Mutations in a nanobody against a bacterial CENP-V/GFA domain-containing protein

The surface covered by the nanobody combined a hydrophobic stretch of beta strands, several neighbouring loops and a helical patch bearing basic side chains. It belonged to a bacterial CENP-V/GFA domain-containing protein, and the sequence used may be a single domain of it. Structures and outcomes alike were computed rather than measured, with each mutation judged by its predicted effect on the interface.

Target sequence: MRPRYSGSCLCGSIRFDVTGPFDGFYLCYCKHCQKDSGSAHAASLFIPPSNIFWHCGQELLTTYRLPGSLHQKSFCQQCGSPVPSLDNQHSFLMVPAGCLDTPILQTPDAKIFVSRQVQWSKGIHHLVEFDELPKGKT

Starting nanobody (VHH): EVQLVESGGGLVQPGGSLRLSCTASGMSSSLDLMGWYRQAPGNQRELAATIFGERVTNYADSVKGRFTISRDKNTVYLQMNSLKPEDTAVYYCHLADVLTDGNTPEYWGQGTQVTVSS

Predicted starting complex, target first:
């Protein structure tokens, strides 16, 4: 009845299921999210903490909290890839969209903190597209 | 600066109801975490209920099904039904700016007393 999503870290050592639907899906452009993701934004999904089930690898889960902030990230200590993060008060679960192996059935609700968006990411809709790597000269 | 003003506490009989409210001054975001924590004498402060944004709610097992957290802009409410003597505590409003890159991520209210006794 509810959608279920499987997820994993890059090396596969951490595996989990998340039960949807997600209560929020945001593309966040704040500076912390840029540093965290190494990109223009972080794609974050939000749900109650009770909606995750960890199959294995929880002992590899590492959480970093930025001092003086509530920004935190959870990742696999072996491969570094992001995994779902439970806040200190266990009040919500943040799921990085990219750690889900199952297609996400919802679209983002909004872009947030676009006032912090880096300039190079503002025109990406106009870039030429390739189905694979760019071809060399014909 | 954010300030939290709680109201709605008081004395109530077992099985009764109370509604707490907390208004955050200076807040305009709907993407923060707000909630209620409680502390009985001799105990640690514990989570009762939280709401992230407007829709992501979480409840302590001890209050699930009896308490309902809701939010209207910068005001959060806790509807407490079927109150029991073990719900007696000081209830603190909490606000956390979990998605900000600012310097002051958390705020606490002064607390409001809820007493459930015959």
């Amino acid at each position: 009845m509810r959608p279920r999503y499987s997820g994993s870290c890059l090396c596969g050592s951490i595996r989990f299921d998340v039960t949807g639907p997600f209560d929020g899906f945001y593309l966040c452009y704040c500076k912390h999210c840029q540093k965290d993701s190494g990109s223009a934004h972080a794609a974050s999904l939000f749900i109650p903490p009770s909606n995750i089930f960890w199959h294995c690898g929880q002992e590899l889960l590492t959480t970093y909290r930025l001092p003086g902030s509530l920004h935190q990230k959870s990742f696999c200590q072996q491969c570094g890839s992001p995994v779902p993060s439970l806040d200190n008060q266990h009040s919500f679960l943040m799921v990085p969209a990219g750690c889900l192996d199952t297609p996400i059935l919802q679209t983002p609700d909004a872009k947030i903190f676009v006032s912090r968006q880096v300039q190079w990411s503002k025109g990406i809709h106009h870039l030429v597209e390739f189905d694979e790597l760019p071809k060399g000269k014909t | 600066e954010v300030q939290l003003v709680e109201s709605g506490g008081g004395l109530v009989q077992p099985g009764g109801s109370l509604r707490l409210s907390c208004t955050a001054s200076g807040m305009s975001s709907s993407l923060d975490l707000m909630g209620w924590y409680r502390q009985a004498p001799g105990n640690q402060r514990e989570l009762a209920a939280t709401i992230f944004g407007e829709r992501v709610t979480n409840y302590a097992d001890s209050v699930k099904g009896r308490f309902t957290i809701s939010r209207d802009k910068n005001t959060v409410y806790l509807q407490m039904n079927s109150l029991k003597p073990e719900d007696t505590a000081v209830y603190y409003c909490h606000l956390a700016d979990v998605l900000t890159d600012g310097n002051t991520p958390e705020y606490w209210g002064q607390g409001t007393q809820v007493t459930v006794s015959s």

Residues are numbered sequentially along each chain, not by an antibody scheme. In the starting model, CDR1 met the target's Y26 and S91, while CDR2 lay across its D23, F46, P48, S91 and F92. CDR3 reached the target's H32, F46, L70, F92 and R116, and the nanobody's framework residue L47 rested against target Q89. Each candidate was made from the baseline, meaning the best design so far, and compared with it.

The first candidate, H94N at the base of CDR3, left the modelled interface about as good as before. Neither histidine nor asparagine made lasting contact with the target, yet the nanobody settled differently. Its F52 traded target F46 for D23 and I47, and its R55 approached the like-charged target R2. The L47 contact with target Q89 and the hydrogen bond from T50 to target S91 were lost. The rearrangement brought no net benefit, and H94 stayed.

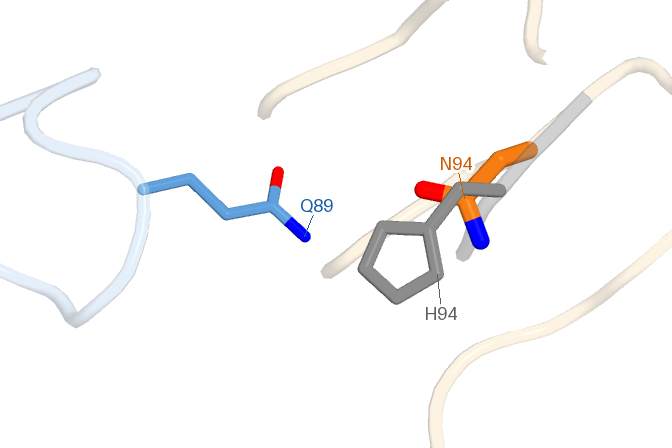
H94N near target Q89, with the old side chain in gray, the new one in orange and target residues in blue. Dashes in these pictures mark polar contacts in a single prediction; the discussion ignores those that don't recur across predictions.

N58L in CDR2 was disfavored by the calculation. The asparagine had rested against target S91, whereas with leucine the complex could not be modelled reliably. A polar amide may suit this polar loop better than a hydrocarbon side chain, though there were no trustworthy new contacts to confirm it.

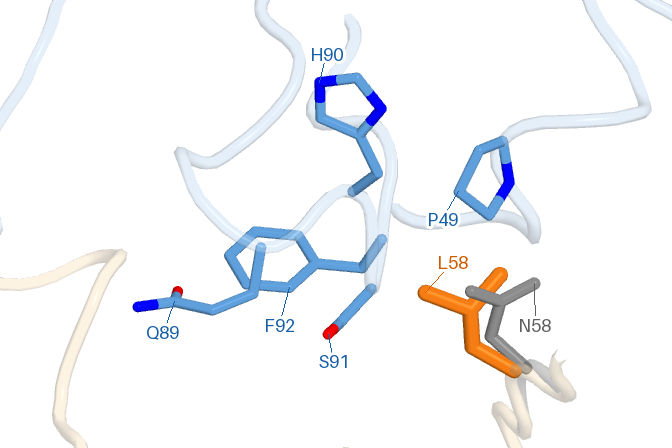
N58L laid onto the baseline pose, beside target P49 and the Q89 to F92 loop.

With L33F in CDR1, the design underperformed in silico. Leucine had also touched target S91, and the phenylalanine version yielded no dependable binding arrangement. The rigid, larger ring may have fitted poorly against the loop. The starting design remained the baseline.

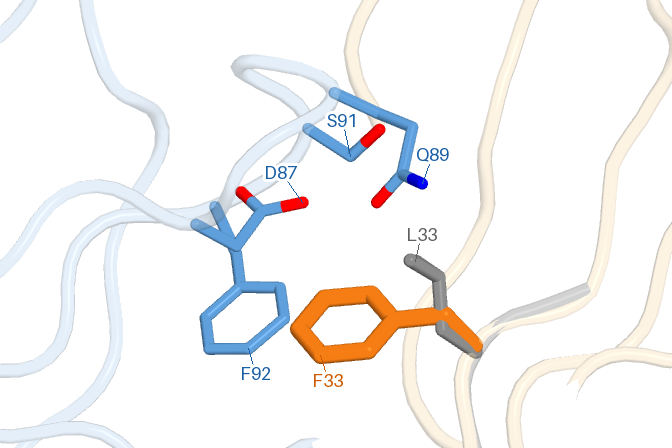
L33F laid onto the baseline pose, near target D87, Q89, S91 and F92.

T100V in CDR3 made no appreciable difference to the prediction and was not kept. Threonine only grazed target H32, S69 and F113, and the similarly shaped valine still brushed H32 and F113. The hydroxyl therefore seemed to contribute little.

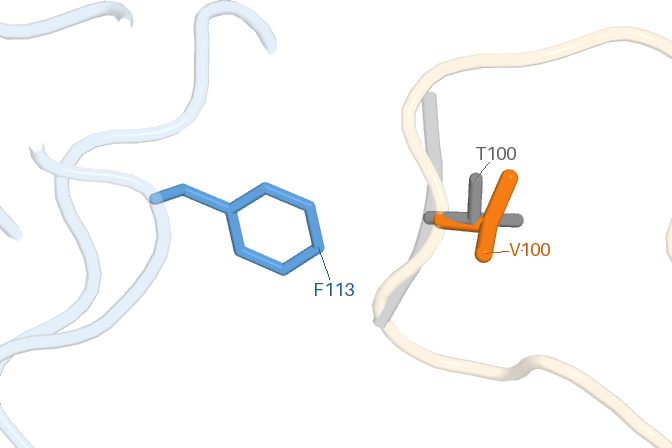
T100V beside target F113.

The modelled interface improved with S30F in CDR1. Serine had not engaged the target consistently, but phenylalanine lay against target Y26 and I112. Covering these aromatic and aliphatic side chains with a ring plausibly helped in this background. S30F entered the baseline.

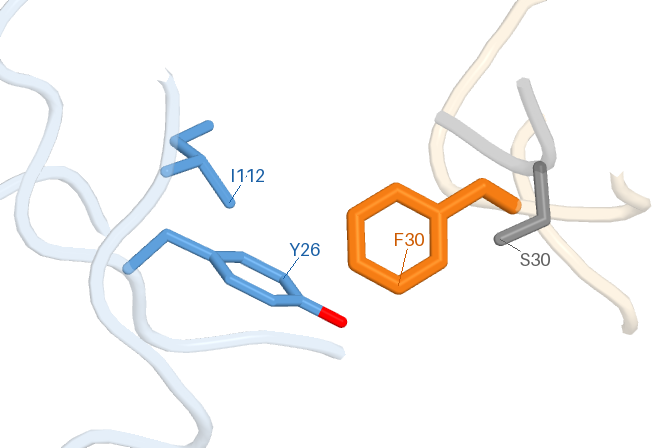
S30F with target Y26 and I112.

D101N in CDR3 was inferior by the score. The aspartate had nestled against target C30, K31 and H32, hydrogen-bonded to the K31 backbone and formed a salt bridge with R116. Asparagine retained only the H32 contact, while the neighbouring T100 settled against target F113. Because the two side chains are nearly the same size, the loss pointed to a need for negative charge at this basic patch.

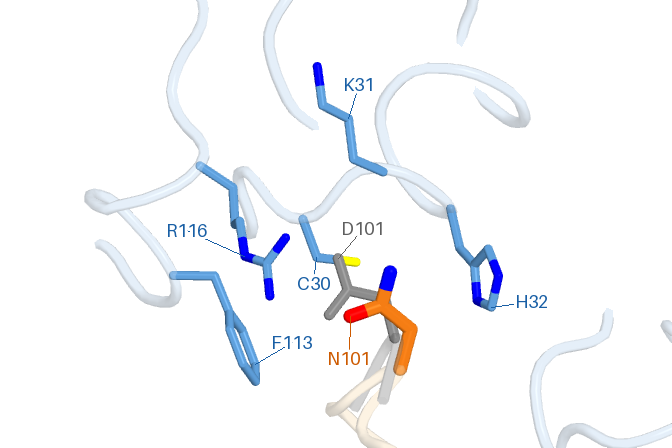
D101N among target C30, K31, H32, F113 and R116.

The calculation disfavored T100Q in CDR3. Glutamine skimmed target H32 and F113 just as threonine had, so the differences lay elsewhere. The nanobody's T104 replaced P105 against target L70 and hydrogen-bonded to its backbone, while L47 lost its contact with target Q89 and N58 its hydrogen bond to that residue's backbone. Since valine had been tolerated, the loop may prefer a compact, beta-branched residue here.

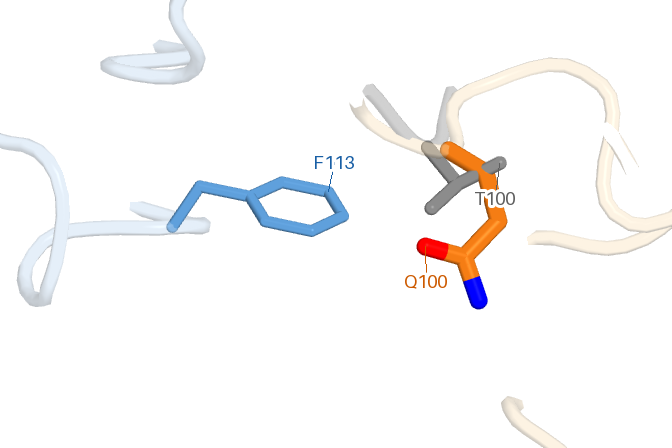
T100Q beside target F113.

When L99Y was introduced in CDR3, the modelled interface deteriorated. Leucine had touched target F46; tyrosine kept that contact, reached target C28, C33, I112 and F113, and hydrogen-bonded to S44. However, the nanobody's L47 and N58 lost their hold on target Q89, and V98 parted from target L70. Accommodating the ring probably cost more across the interface than it gained locally, so L99 stayed.

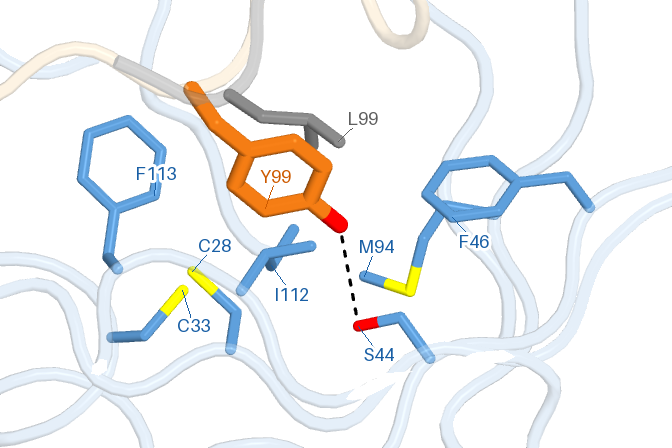
L99Y among target C28, C33, S44, F46, M94, I112 and F113.

R55K in CDR2 performed on a par with the baseline in silico. Arginine had formed a salt bridge with target D23, and lysine stayed against that residue without the bridge. This particular ion pair appeared dispensable, at least with the positive charge preserved. R55 was retained.

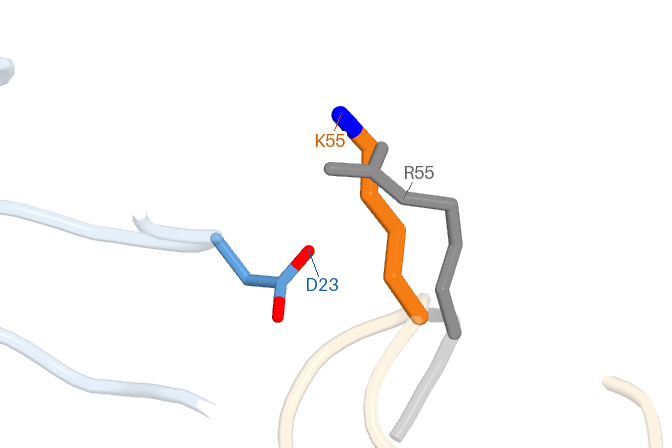
R55K beside target D23.

D32N in CDR1 proved superior by the score. Neither side chain had a persistent partner on the target, and the hydrogen bond from N58 to the target Q89 backbone disappeared, as did the V98 contact with target L70. The contacts did not explain the gain, which might reflect an effect of removing the charge on loop shape or overall electrostatics. The baseline now carried S30F and D32N.

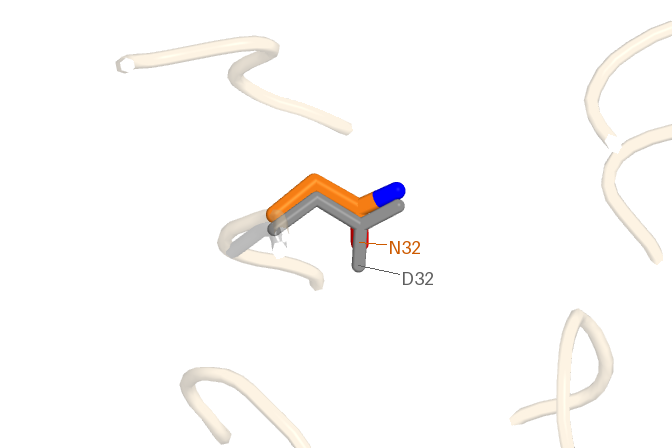
D32N, with no target residue close enough to be drawn.

V56I in CDR2 outperformed that baseline in silico and was carried forward. Valine had touched target D23, P48 and F92; isoleucine preserved those contacts and extended to F46 and I47. The extra carbon apparently filled out a largely hydrophobic site while keeping the beta-branched shape.

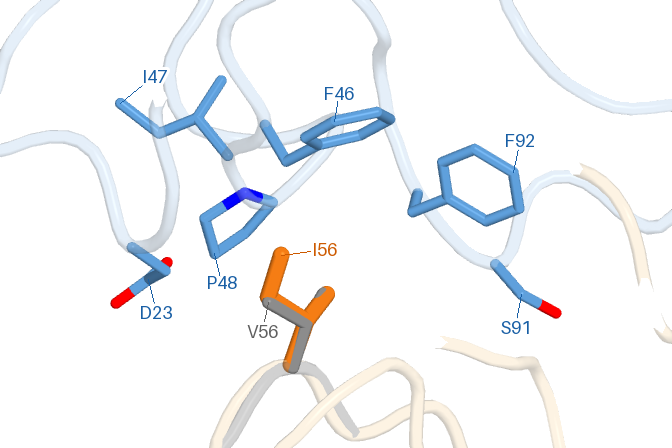
V56I among target D23, F46, I47, P48, S91 and F92.

L33H in CDR1 was strongly disfavored by the calculation. In this baseline leucine lay against target S91 and F92, and with histidine no credible placement of the nanobody emerged. Taken with L33F, this suggested that the site suits an aliphatic side chain better than a flat ring, whether polar or not.

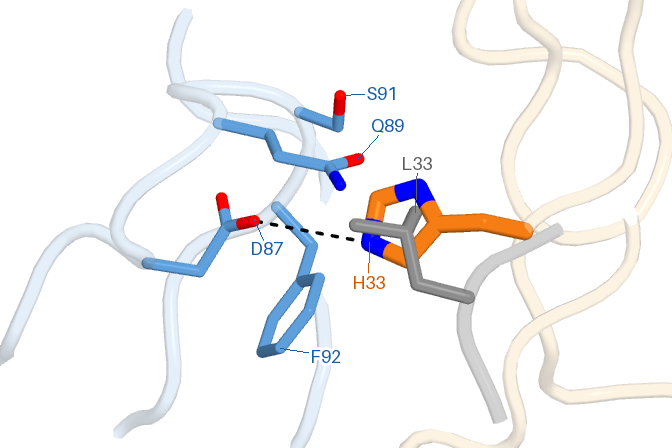
L33H laid onto the baseline pose, near target D87, Q89, S91 and F92.

The CDR1 mutation L31M underperformed in silico. Leucine and methionine both contacted target Y26, so the contacts offered no clear reason. Branched leucine may have matched the ring better than the more flexible methionine, and it was kept.

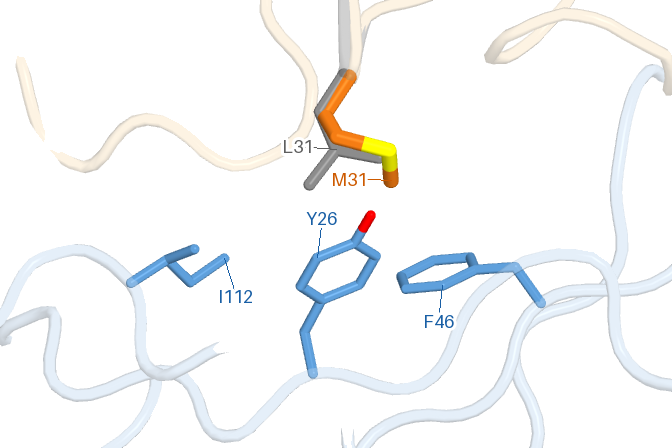
L31M near target Y26, F46 and I112.

F30E, also in CDR1, left the prediction essentially level. In this baseline the phenylalanine made only glancing contact with target Y26, and glutamate had no consistent contact at all. The ring's earlier benefit may thus have depended on the background, mattering less once D32N and V56I were present. F30 remained.

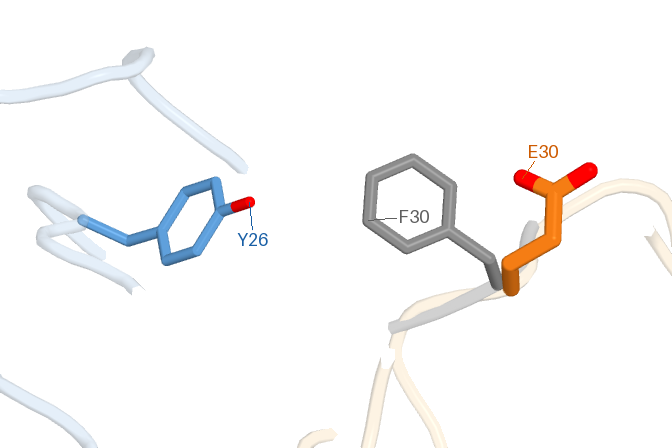
F30E near target Y26.

The modelled interface deteriorated with D101Q in CDR3. Glutamine preserved the aspartate's contacts with target C30 and H32 and its hydrogen bond to the K31 backbone. It also touched target F113 and R116 and hydrogen-bonded to H32, while V98 regained target L70. The salt bridge to R116 was gone, however. Both neutral amides had fared worse than aspartate, supporting the inference that its charge mattered more than added contact.

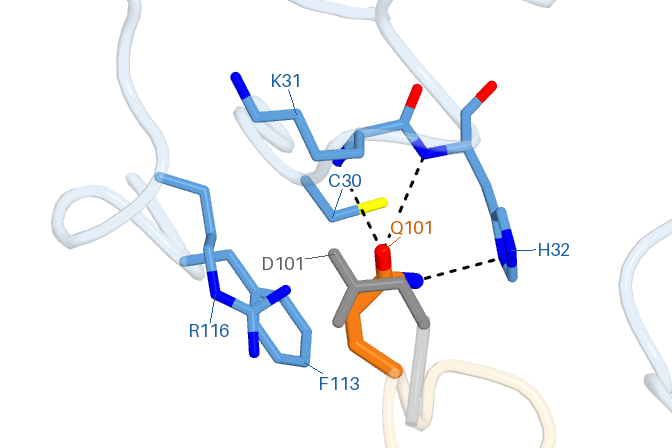
D101Q among target C30, K31, H32, F113 and R116.

I56R in CDR2 was far inferior by the score. Isoleucine had fitted among target D23, F46, I47, P48 and F92, whereas arginine left the binding arrangement uncertain. Although D23 offered an opposite charge, the mostly nonpolar site was probably a poor home for a long, charged side chain. I56 stayed.

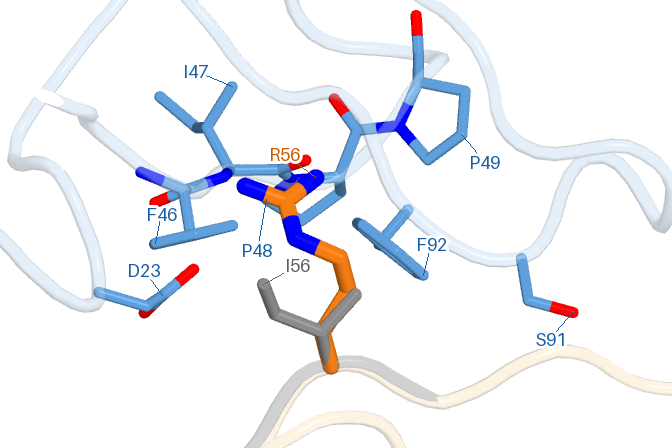
I56R laid onto the baseline pose, near target D23, F46, I47, P48, P49, S91 and F92.

The best design overall combined S30F, D32N and V56I. Its interface was predicted with confidence and was far superior to the starting one by the score.

Final nanobody: EVQLVESGGGLVQPGGSLRLSCTASGMSSFLNLMGWYRQAPGNQRELAATIFGERITNYADSVKGRFTISRDKNTVYLQMNSLKPEDTAVYYCHLADVLTDGNTPEYWGQGTQVTVSS

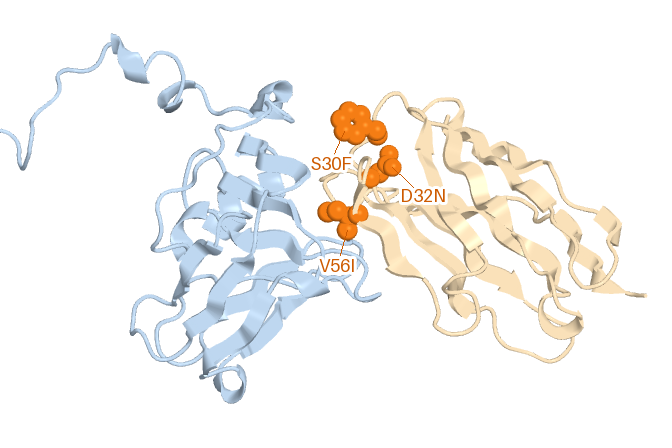
The final complex, with the target in pale blue, the nanobody in pale orange and the side chains changed by S30F, D32N and V56I as orange spheres.

For this target, the predictions favored branched aliphatic side chains on the hydrophobic surface: nanobody I56 against target F46, I47, P48 and F92, L99 against F46, L33 against S91 and F92, and L31 against Y26. They also favored a negative charge at nanobody position 101, facing target R116, and the polar N58 beside target S91. The nanobody's F52, V98, T50, L47, P105 and E106 completed the modelled interface but were never varied. Its N32 was preferred for unclear reasons, and F30 helped when introduced but later appeared replaceable, while the conservative swaps R55K and T100V were tolerated. The calculations argued against rings at nanobody positions 33 and 99, arginine at 56, leucine at 58, methionine at 31, glutamine at 100 and neutral amides at 101, even where a replacement touched more of the target.